# Editing a nanobody against a Streptomyces LexA domain protein

The target is a LexA repressor DNA-binding domain-containing protein from Streptomyces.

Target sequence: MNEVPTERQVQILRAIRSWIAEHGEGPSLRQIGDLVGLSSTASVAYQLARMEELGMISRSARRWHSVRLGG

Starting nanobody, numbered sequentially: QVQLVESGGGSVQAGGSLRLSCAASGNTSRVFAMGWFRQGPGKEREGVASILRLIDDTYYTDSVKGRFTISQDNAKNTIYLQMNSLKPEDTAMYFCAGARPIPFGVLRPEDVDYWGRGTQVTVSS

The two are predicted to dock like this:
């Protein structure tokens, strides 16, 4: 049972945080992958799903996504 | 179940300093953001400072930037608010807040999953 965020998940969180600070909108799966060195958007989506299960992010929490994605 | 207990409030003269503490207990493994709110007389409760616990990143409302510092001690499940250069307009009930989703910014009331009972800060001229 994985109750603790992984190093990869923390890395993804930092990438999302930095992207939003720079661009004012949430990054795409491809953009996240490029930032953290994951070559597959499926791998990024898997990690985001795990992060959501932990409560690190929310699928309905448009407040961390860009205005375009949250709008 | 999460409980948040604030301490460190009190009265000080303008220009003074106070340090607030908020200890979190219970099932805190999923509380990824914490922060401080305040509510002055006749005003709405407003976010003051927030911290993303996993990445130790902080956010402040403009009126307190340069004067207030939020920090954490993860070993104690505690956050702090160091308040310097206090002004009479900082007088308010200060509330600790916890959120499970990470809201990338100063927490808003609708983001909050858990509230503390509050601690009074009074700044006299």
């Amino acid at each position: 049972m994985n109750e603790v965020p992984t190093e990869r998940q923390v890395q993804i969180l930092r990438a999302i945080r930095s992207w939003i600070a720079e661009h004012g909108e949430g990054p795409s799966l491809r953009q996240i992958g490029d930032l953290v060195g994951l070559s597959s958007t499926a791998s990024v989506a898997y990690q985001l799903a795990r992060m959501e299960e932990l409560g690190m992010i929310s699928r309905s929490a448009r407040r961390w996504h860009s205005v375009r994605l949250g709008g | 179940q999460v409980q948040l207990v604030e301490s460190g409030g009190g009265s000080v003269q303008a220009g003074g300093s106070l340090r607030l503490s908020c200890a979190a207990s219970g099932n805190t493994s999923r509380v990824f953001a914490m922060g401080w709110f305040r509510q002055g007389p006749g005003k709405e409760r407003e976010g003051v400072a927030s911290i993303l616990r996993l990445i130790d990143d902080t956010y402040y409302t403009d009126s307190v930037k340069g004067r207030f510092t939020i920090s954490q001690d993860n070993a104690k499940n505690t956050i702090y608010l160091q308040m310097n250069s206090l002004k009479p307009e900082d007088t308010a009930m200060y509330f600790c807040a916890g959120a499970r989703p990470i809201p990338f910014g100063v927490l808003r009331p609708e983001d909050v999953d858990y509230w503390g009972r509050g601690t009074q800060v009074t700044v006299s001229s």

However plausible they look, all structures and binding effects here are computed, not measured.

## Ile55Glu + Pro101Gln + Arg108Asp

Q: How does this candidate compare with the starting design?

A: It is predicted to bind worse, so the start remains the running best. Originally, the binder's Ile55 in CDR2 packs against Leu13, Arg14 and Arg17 on a target helix. In CDR3, Pro101 touches target Ser58 and Arg108 lies near the like-charged target Arg63. The candidate cannot be placed reliably, and the edits' effects cannot be separated.

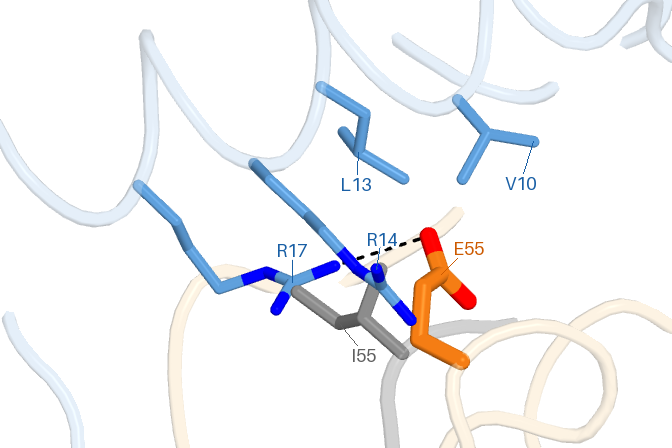
Ile55Glu beside target Leu13, Arg14 and Arg17, with the old side chain gray, the new one orange and target residues blue. These views use one predicted model apiece and draw its polar contacts as dashes; the text follows the consensus of the predictions, so the two can differ.

## Ile55Met

Q: What does methionine alone do at this CDR2 position?

A: The candidate is expected to be a weaker binder and is dropped. Its pose is uncertain, but a flexible, unbranched chain may fit target Leu13 and the neighbouring arginine stems less well than isoleucine.

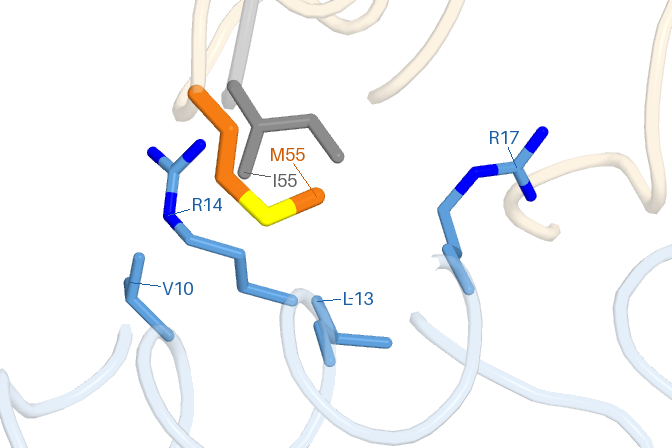
Ile55Met with target Val10, Leu13, Arg14 and Arg17.

## Phe32Asn + Phe104Ala

Q: What follows from replacing phenylalanines in CDR1 and CDR3?

A: Predicted binding is weaker, and both edits are discarded. The binder's Phe32 normally covers target Pro5, Leu54, Gly55 and Met56, while Phe104 meets target Leu13, Ile16, Arg17, Ile20 and Trp64. No dependable pose emerges, plausibly because so much nonpolar surface is removed.

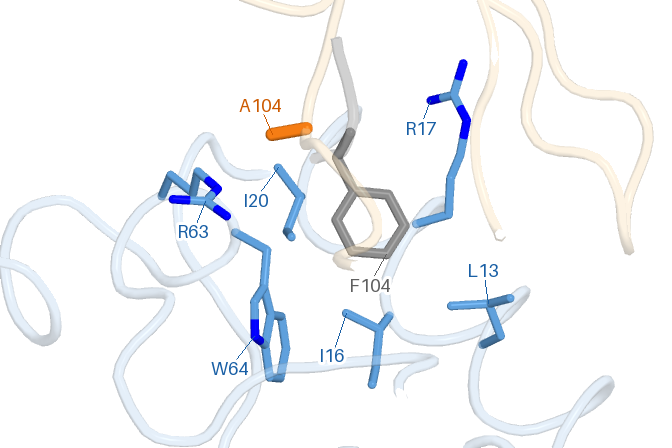
Phe104Ala, laid onto the earlier pose, with target Leu13, Ile16, Arg17 and Ile20.

## Arg100Glu + Ile102Phe

Q: How does this CDR3 pair fare?

A: It is predicted to bind worse and is set aside, with no clear pose. The binder's Arg100 only grazes the target, whereas Ile102 packs against target Leu13 and Met56 and hydrogen-bonds to Met56, backbone to backbone. A ring might crowd that pairing, though the charge reversal could also matter.

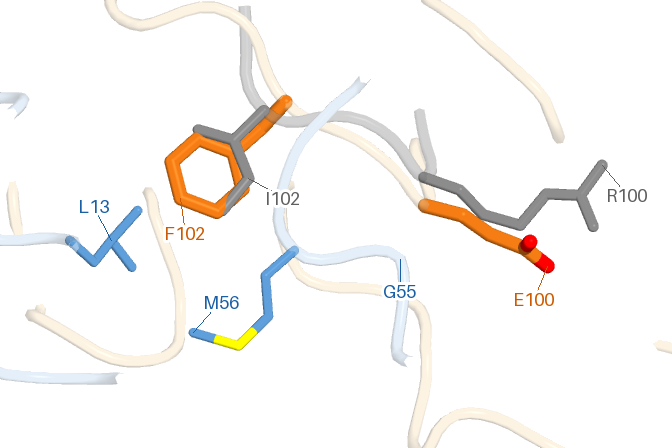
Ile102Phe + Arg100Glu near target Leu13, Gly55 and Met56.

## Arg30Gly

Q: What happens without this CDR1 side chain?

A: Predicted binding is about the same, and the edit is not kept. The binder's Arg30 hydrogen-bonds to the backbone of target Glu53 and Leu54, while glycine makes no lasting contact. The pose shifts, and binder Tyr59 loses its hydrogen bond to target Arg17, suggesting these bonds are dispensable.

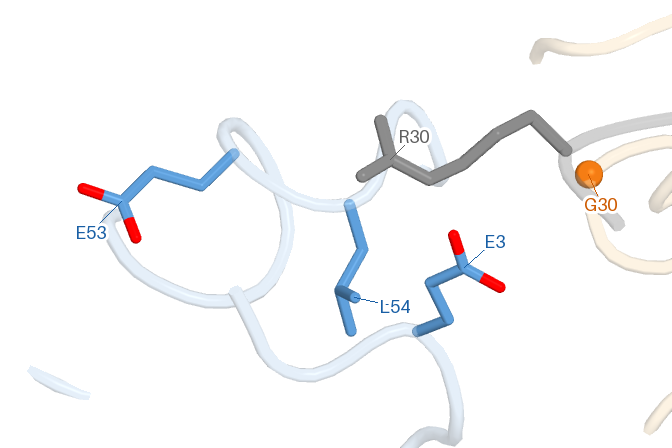
Arg30Gly with target Glu3, Glu53 and Leu54.

## Arg100Leu + Pro101Val

Q: What do these aliphatic residues do in CDR3?

A: The candidate is expected to bind about as well, so the running best stands. Both merely brush target Gly55, and position 101 gives up target Ser58. In a shifted pose, binder Leu52 and Pro103 gain contact with target Arg17 while Asp57 and Tyr59 stop packing there, perhaps an even trade.

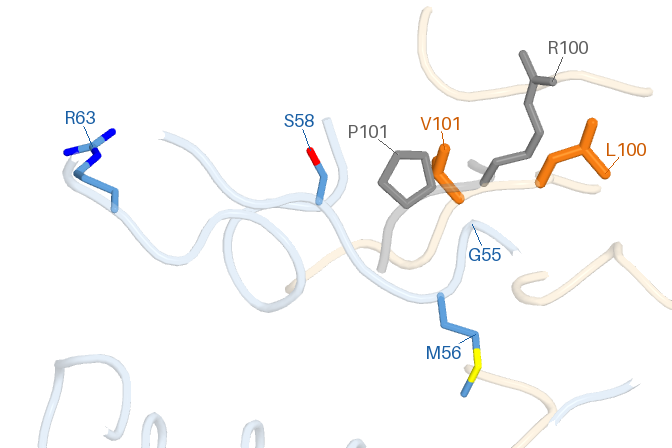
Pro101Val + Arg100Leu near target Gly55, Met56, Ser58 and Arg63.

## Ser29Tyr + Phe32Leu

Q: How does this CDR1 pair compare?

A: A weaker binder is expected, and neither edit stays. The binder's Ser29 has no regular target contact, while Phe32 covers the patch around target Met56. With the new pose unresolved, neither the added ring nor the removed one can be singled out.

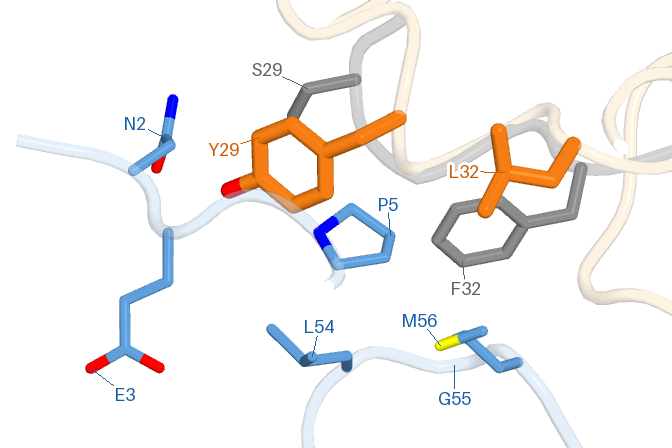
Phe32Leu + Ser29Tyr near target Pro5, Leu54, Gly55 and Met56.

## Ser29Ala + Ile55Val + Asp57Arg

Q: What comes of these CDR1 and CDR2 edits?

A: The candidate is predicted to bind more weakly and is dropped. Valine shortens the binder's helix-packing residue 55, and Arg57 replaces a salt bridge to target Arg17 with a like charge. Either could hurt, but there is no trustworthy pose to check.

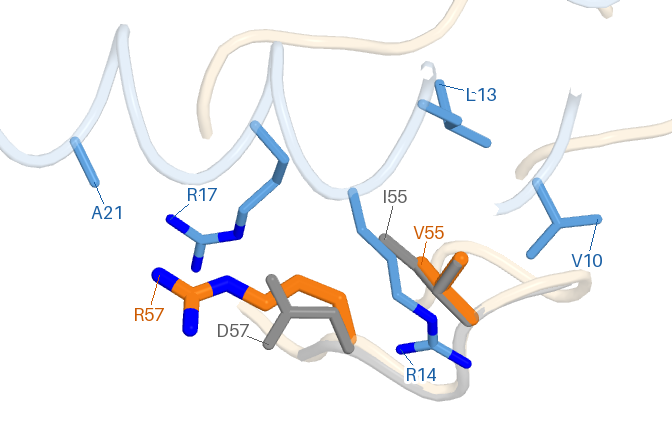
Ile55Val + Asp57Arg, laid onto the earlier pose, with target Leu13, Arg14 and Arg17.

## Phe104Gln + Asp111Trp

Q: How does CDR3 respond to these edits?

A: The design is predicted to bind worse, and the pair is discarded. The pose is uncertain, but polar glutamine seems a poor substitute for a ring against target Ile16 and Ile20. The binder's Asp111 has no steady contact to lose, though tryptophan could disturb the loop.

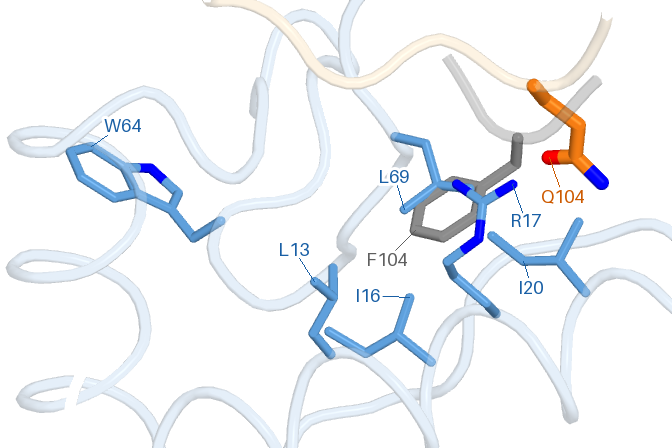
Phe104Gln with target Leu13, Ile16, Arg17 and Ile20.

## Arg100Ser + Phe104Glu

Q: What about serine and glutamate in CDR3?

A: This is expected to be a weaker binder, so the running best holds. Although target Arg17 is nearby, the binder's Phe104 site is largely hydrophobic, and burying a charge there is probably costly. No settled pose confirms this or separates the edits.

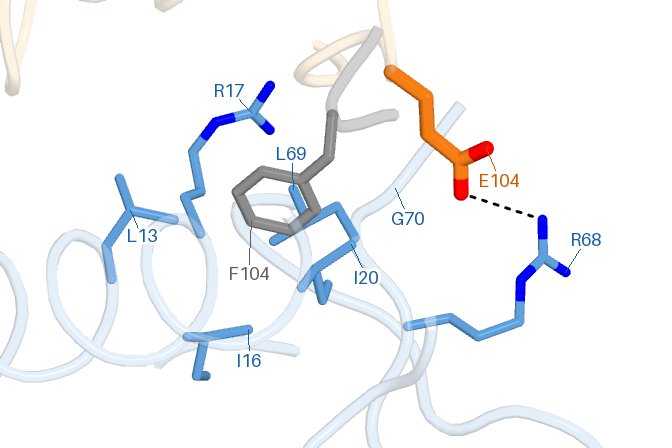
Phe104Glu with target Leu13, Ile16, Arg17 and Ile20.

## Ser29Tyr + Ile55Glu

Q: How do these earlier edits behave together?

A: They are predicted to bind worse as a pair and are not kept. The pose is unreliable. Glutamate might complement target Arg14 and Arg17, but it sacrifices nonpolar packing against target Leu13; the tyrosine may also contribute.

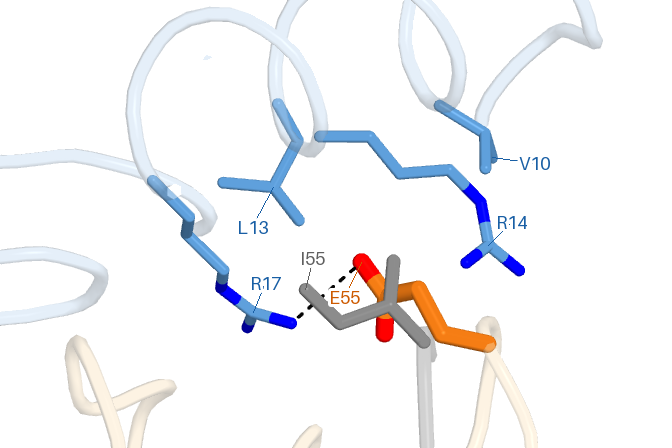
Ile55Glu with target Val10, Leu13, Arg14 and Arg17.

## Leu52Ile + Leu107Pro

Q: What does this CDR2 and CDR3 pair do?

A: The candidate is predicted to bind far more tightly and becomes the running best. Neither original leucine holds a target contact. Now binder Ile52 packs against target Arg17, and Pro101 and Phe104 reach target Ile57, while Tyr59 leaves target Arg17 and Ile102 stops packing on target Met56. Pro107 stays off the target and may stiffen CDR3, but neither edit can be credited alone.

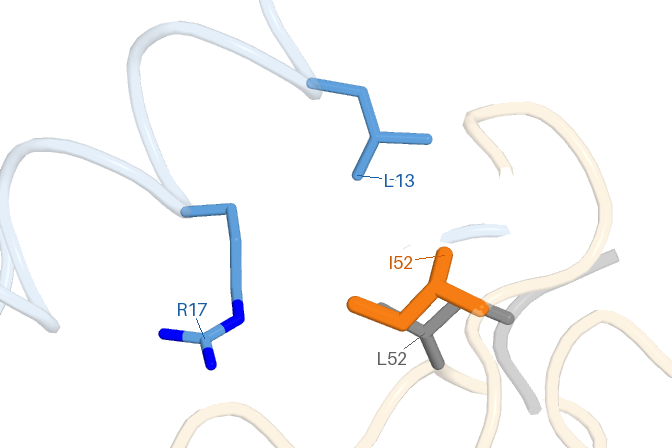
Leu52Ile with target Leu13 and Arg17.

## Asp57Ala

Q: What does alanine do at this CDR2 position?

A: A stronger binder is expected, and the edit joins the running best. Alanine still packs against target Arg17 but loses the salt bridge, and binder Ile52 and Pro101 also shed contacts. These losses do not explain the gain; possibly the bridge never repays the cost of stripping water from aspartate.

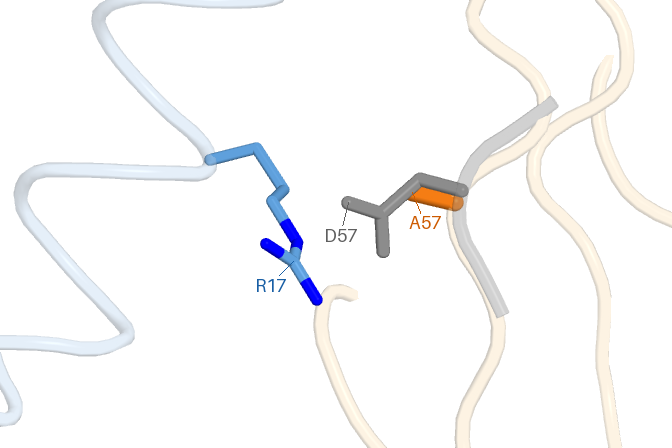
Asp57Ala with target Arg17.

## Val112Ile

Q: What effect does this CDR3 edit have?

A: Predicted binding is essentially unchanged, and the running best stays. Neither side chain engages the target, although binder Pro101 regains contact with target Ile57.

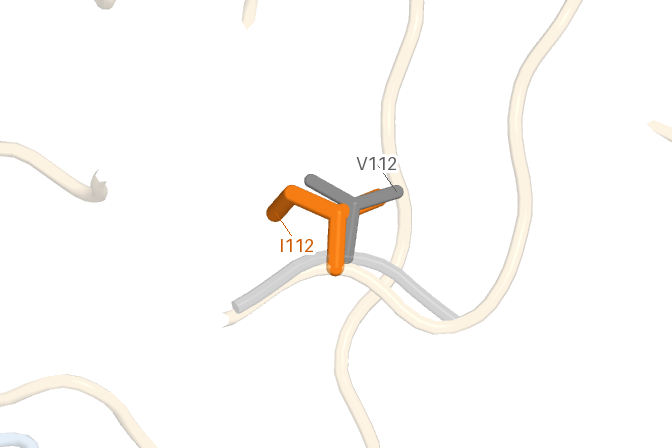
Val112Ile, with no target residue close enough to draw.

## Ala33Gln

Q: How does glutamine fare here in CDR1?

A: The candidate is predicted to bind more weakly and is set aside. Neither residue holds a target contact, so the effect seems indirect. The binder's Arg108 approaches the like-charged target Arg62, which may contribute.

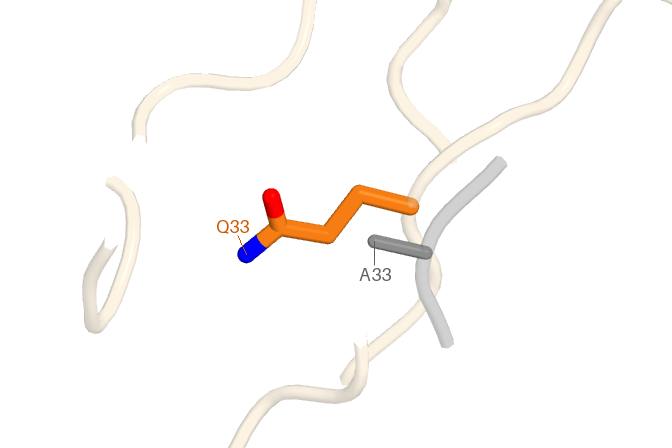
Ala33Gln, with no target residue close enough to draw.

## Phe104Tyr + Arg108Asn

Q: What follows from these CDR3 edits?

A: The candidate is expected to be a far weaker binder and is dropped, with no credible pose. The binder's Arg108 only skims target Leu69, whereas Phe104 nestles among target Leu13, Ile16, Arg17, Ile20 and Ile57. A hydroxyl may be unwelcome there, though the edit is not tested alone.

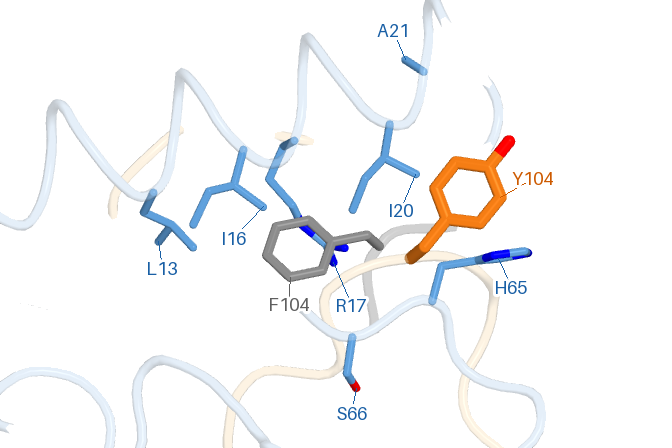
Phe104Tyr with target Leu13, Ile16, Arg17 and Ile20.

## Ala33Gln + Pro103Val + Val112Ile

Q: How do these CDR1 and CDR3 edits work together?

A: The candidate is predicted to bind better, and all three enter the running best. The binder's Val103 packs against target Ser66, which proline hardly reaches, while Gln33 and Ile112 remain off the target. Binder Pro101 regains target Ile57, and Phe104 loses target Leu13. Since neither companion edit helps alone, Val103 is a plausible contributor, but the combination may be needed.

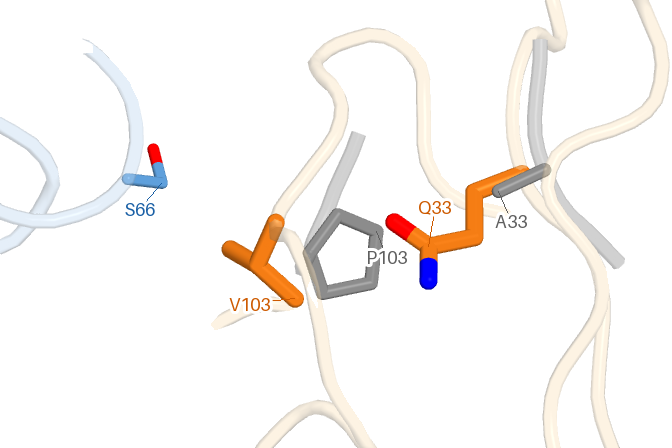
Pro103Val + Ala33Gln, with target Ser66.

## Phe32Leu + Ile55Leu

Q: What do leucines do in CDR1 and CDR2?

A: Binding is expected to stay about level, and the edits are not kept. The binder's Leu32 retains target Met56 but loses Gly55. Its Leu55 preserves the helix packing but loses a backbone hydrogen bond to target Arg14. As the pose shifts, binder Arg30 and Arg100 find contacts at the target's N-terminus, perhaps compensating.

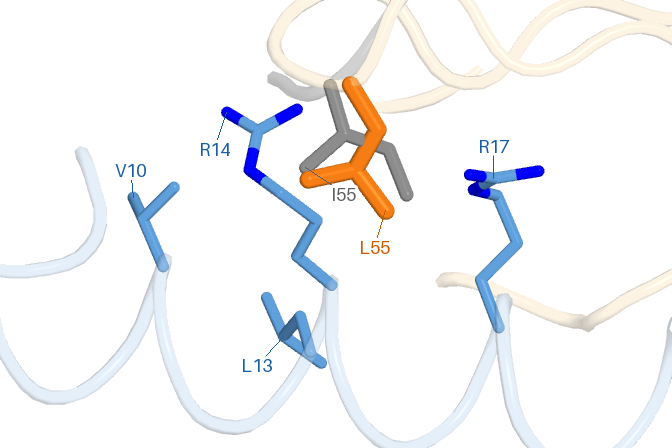
Ile55Leu with target Val10, Leu13, Arg14 and Arg17.

## The overall best design

The best design carries Ala33Gln + Leu52Ile + Asp57Ala + Pro103Val + Leu107Pro + Val112Ile. It is predicted to bind far better than the start, with a confidently modelled interface.

Final sequence: QVQLVESGGGSVQAGGSLRLSCAASGNTSRVFQMGWFRQGPGKEREGVASIIRLIDATYYTDSVKGRFTISQDNAKNTIYLQMNSLKPEDTAMYFCAGARPIVFGVPRPEDIDYWGRGTQVTVSS

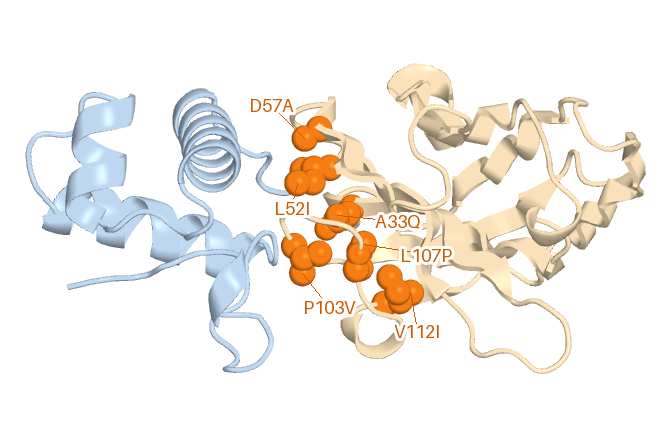
The final complex, with the target pale blue, the binder pale orange and side chains that differ from the start as orange spheres.

## What the target wants

The predictions favor nonpolar packing along the target helix from Leu13 to Ile20. Binder Leu54, Ile55 and Ile102 cover target Leu13, and Phe104 meets target Ile16, Arg17 and Ile20. Position 55 appears to suit a branched aliphatic side chain of isoleucine's size, and position 57 favors small, neutral alanine over aspartate. Ile52 and Pro107 are favored as a pair.

Around the target's Met56 loop, the models favor a hydrophobic residue at binder position 32 and backbone pairing through Ile102. Binder Pro101 packs against target Ile57, Ser58 and Arg63, Val103 against target Ser66, and Asp111 forms a salt bridge with target Arg63.

The predictions argue against methionine at binder position 55 and Gln33 on its own. Glutamate at 55 and any replacement tried for Phe104 also look risky, although those edits always come with others.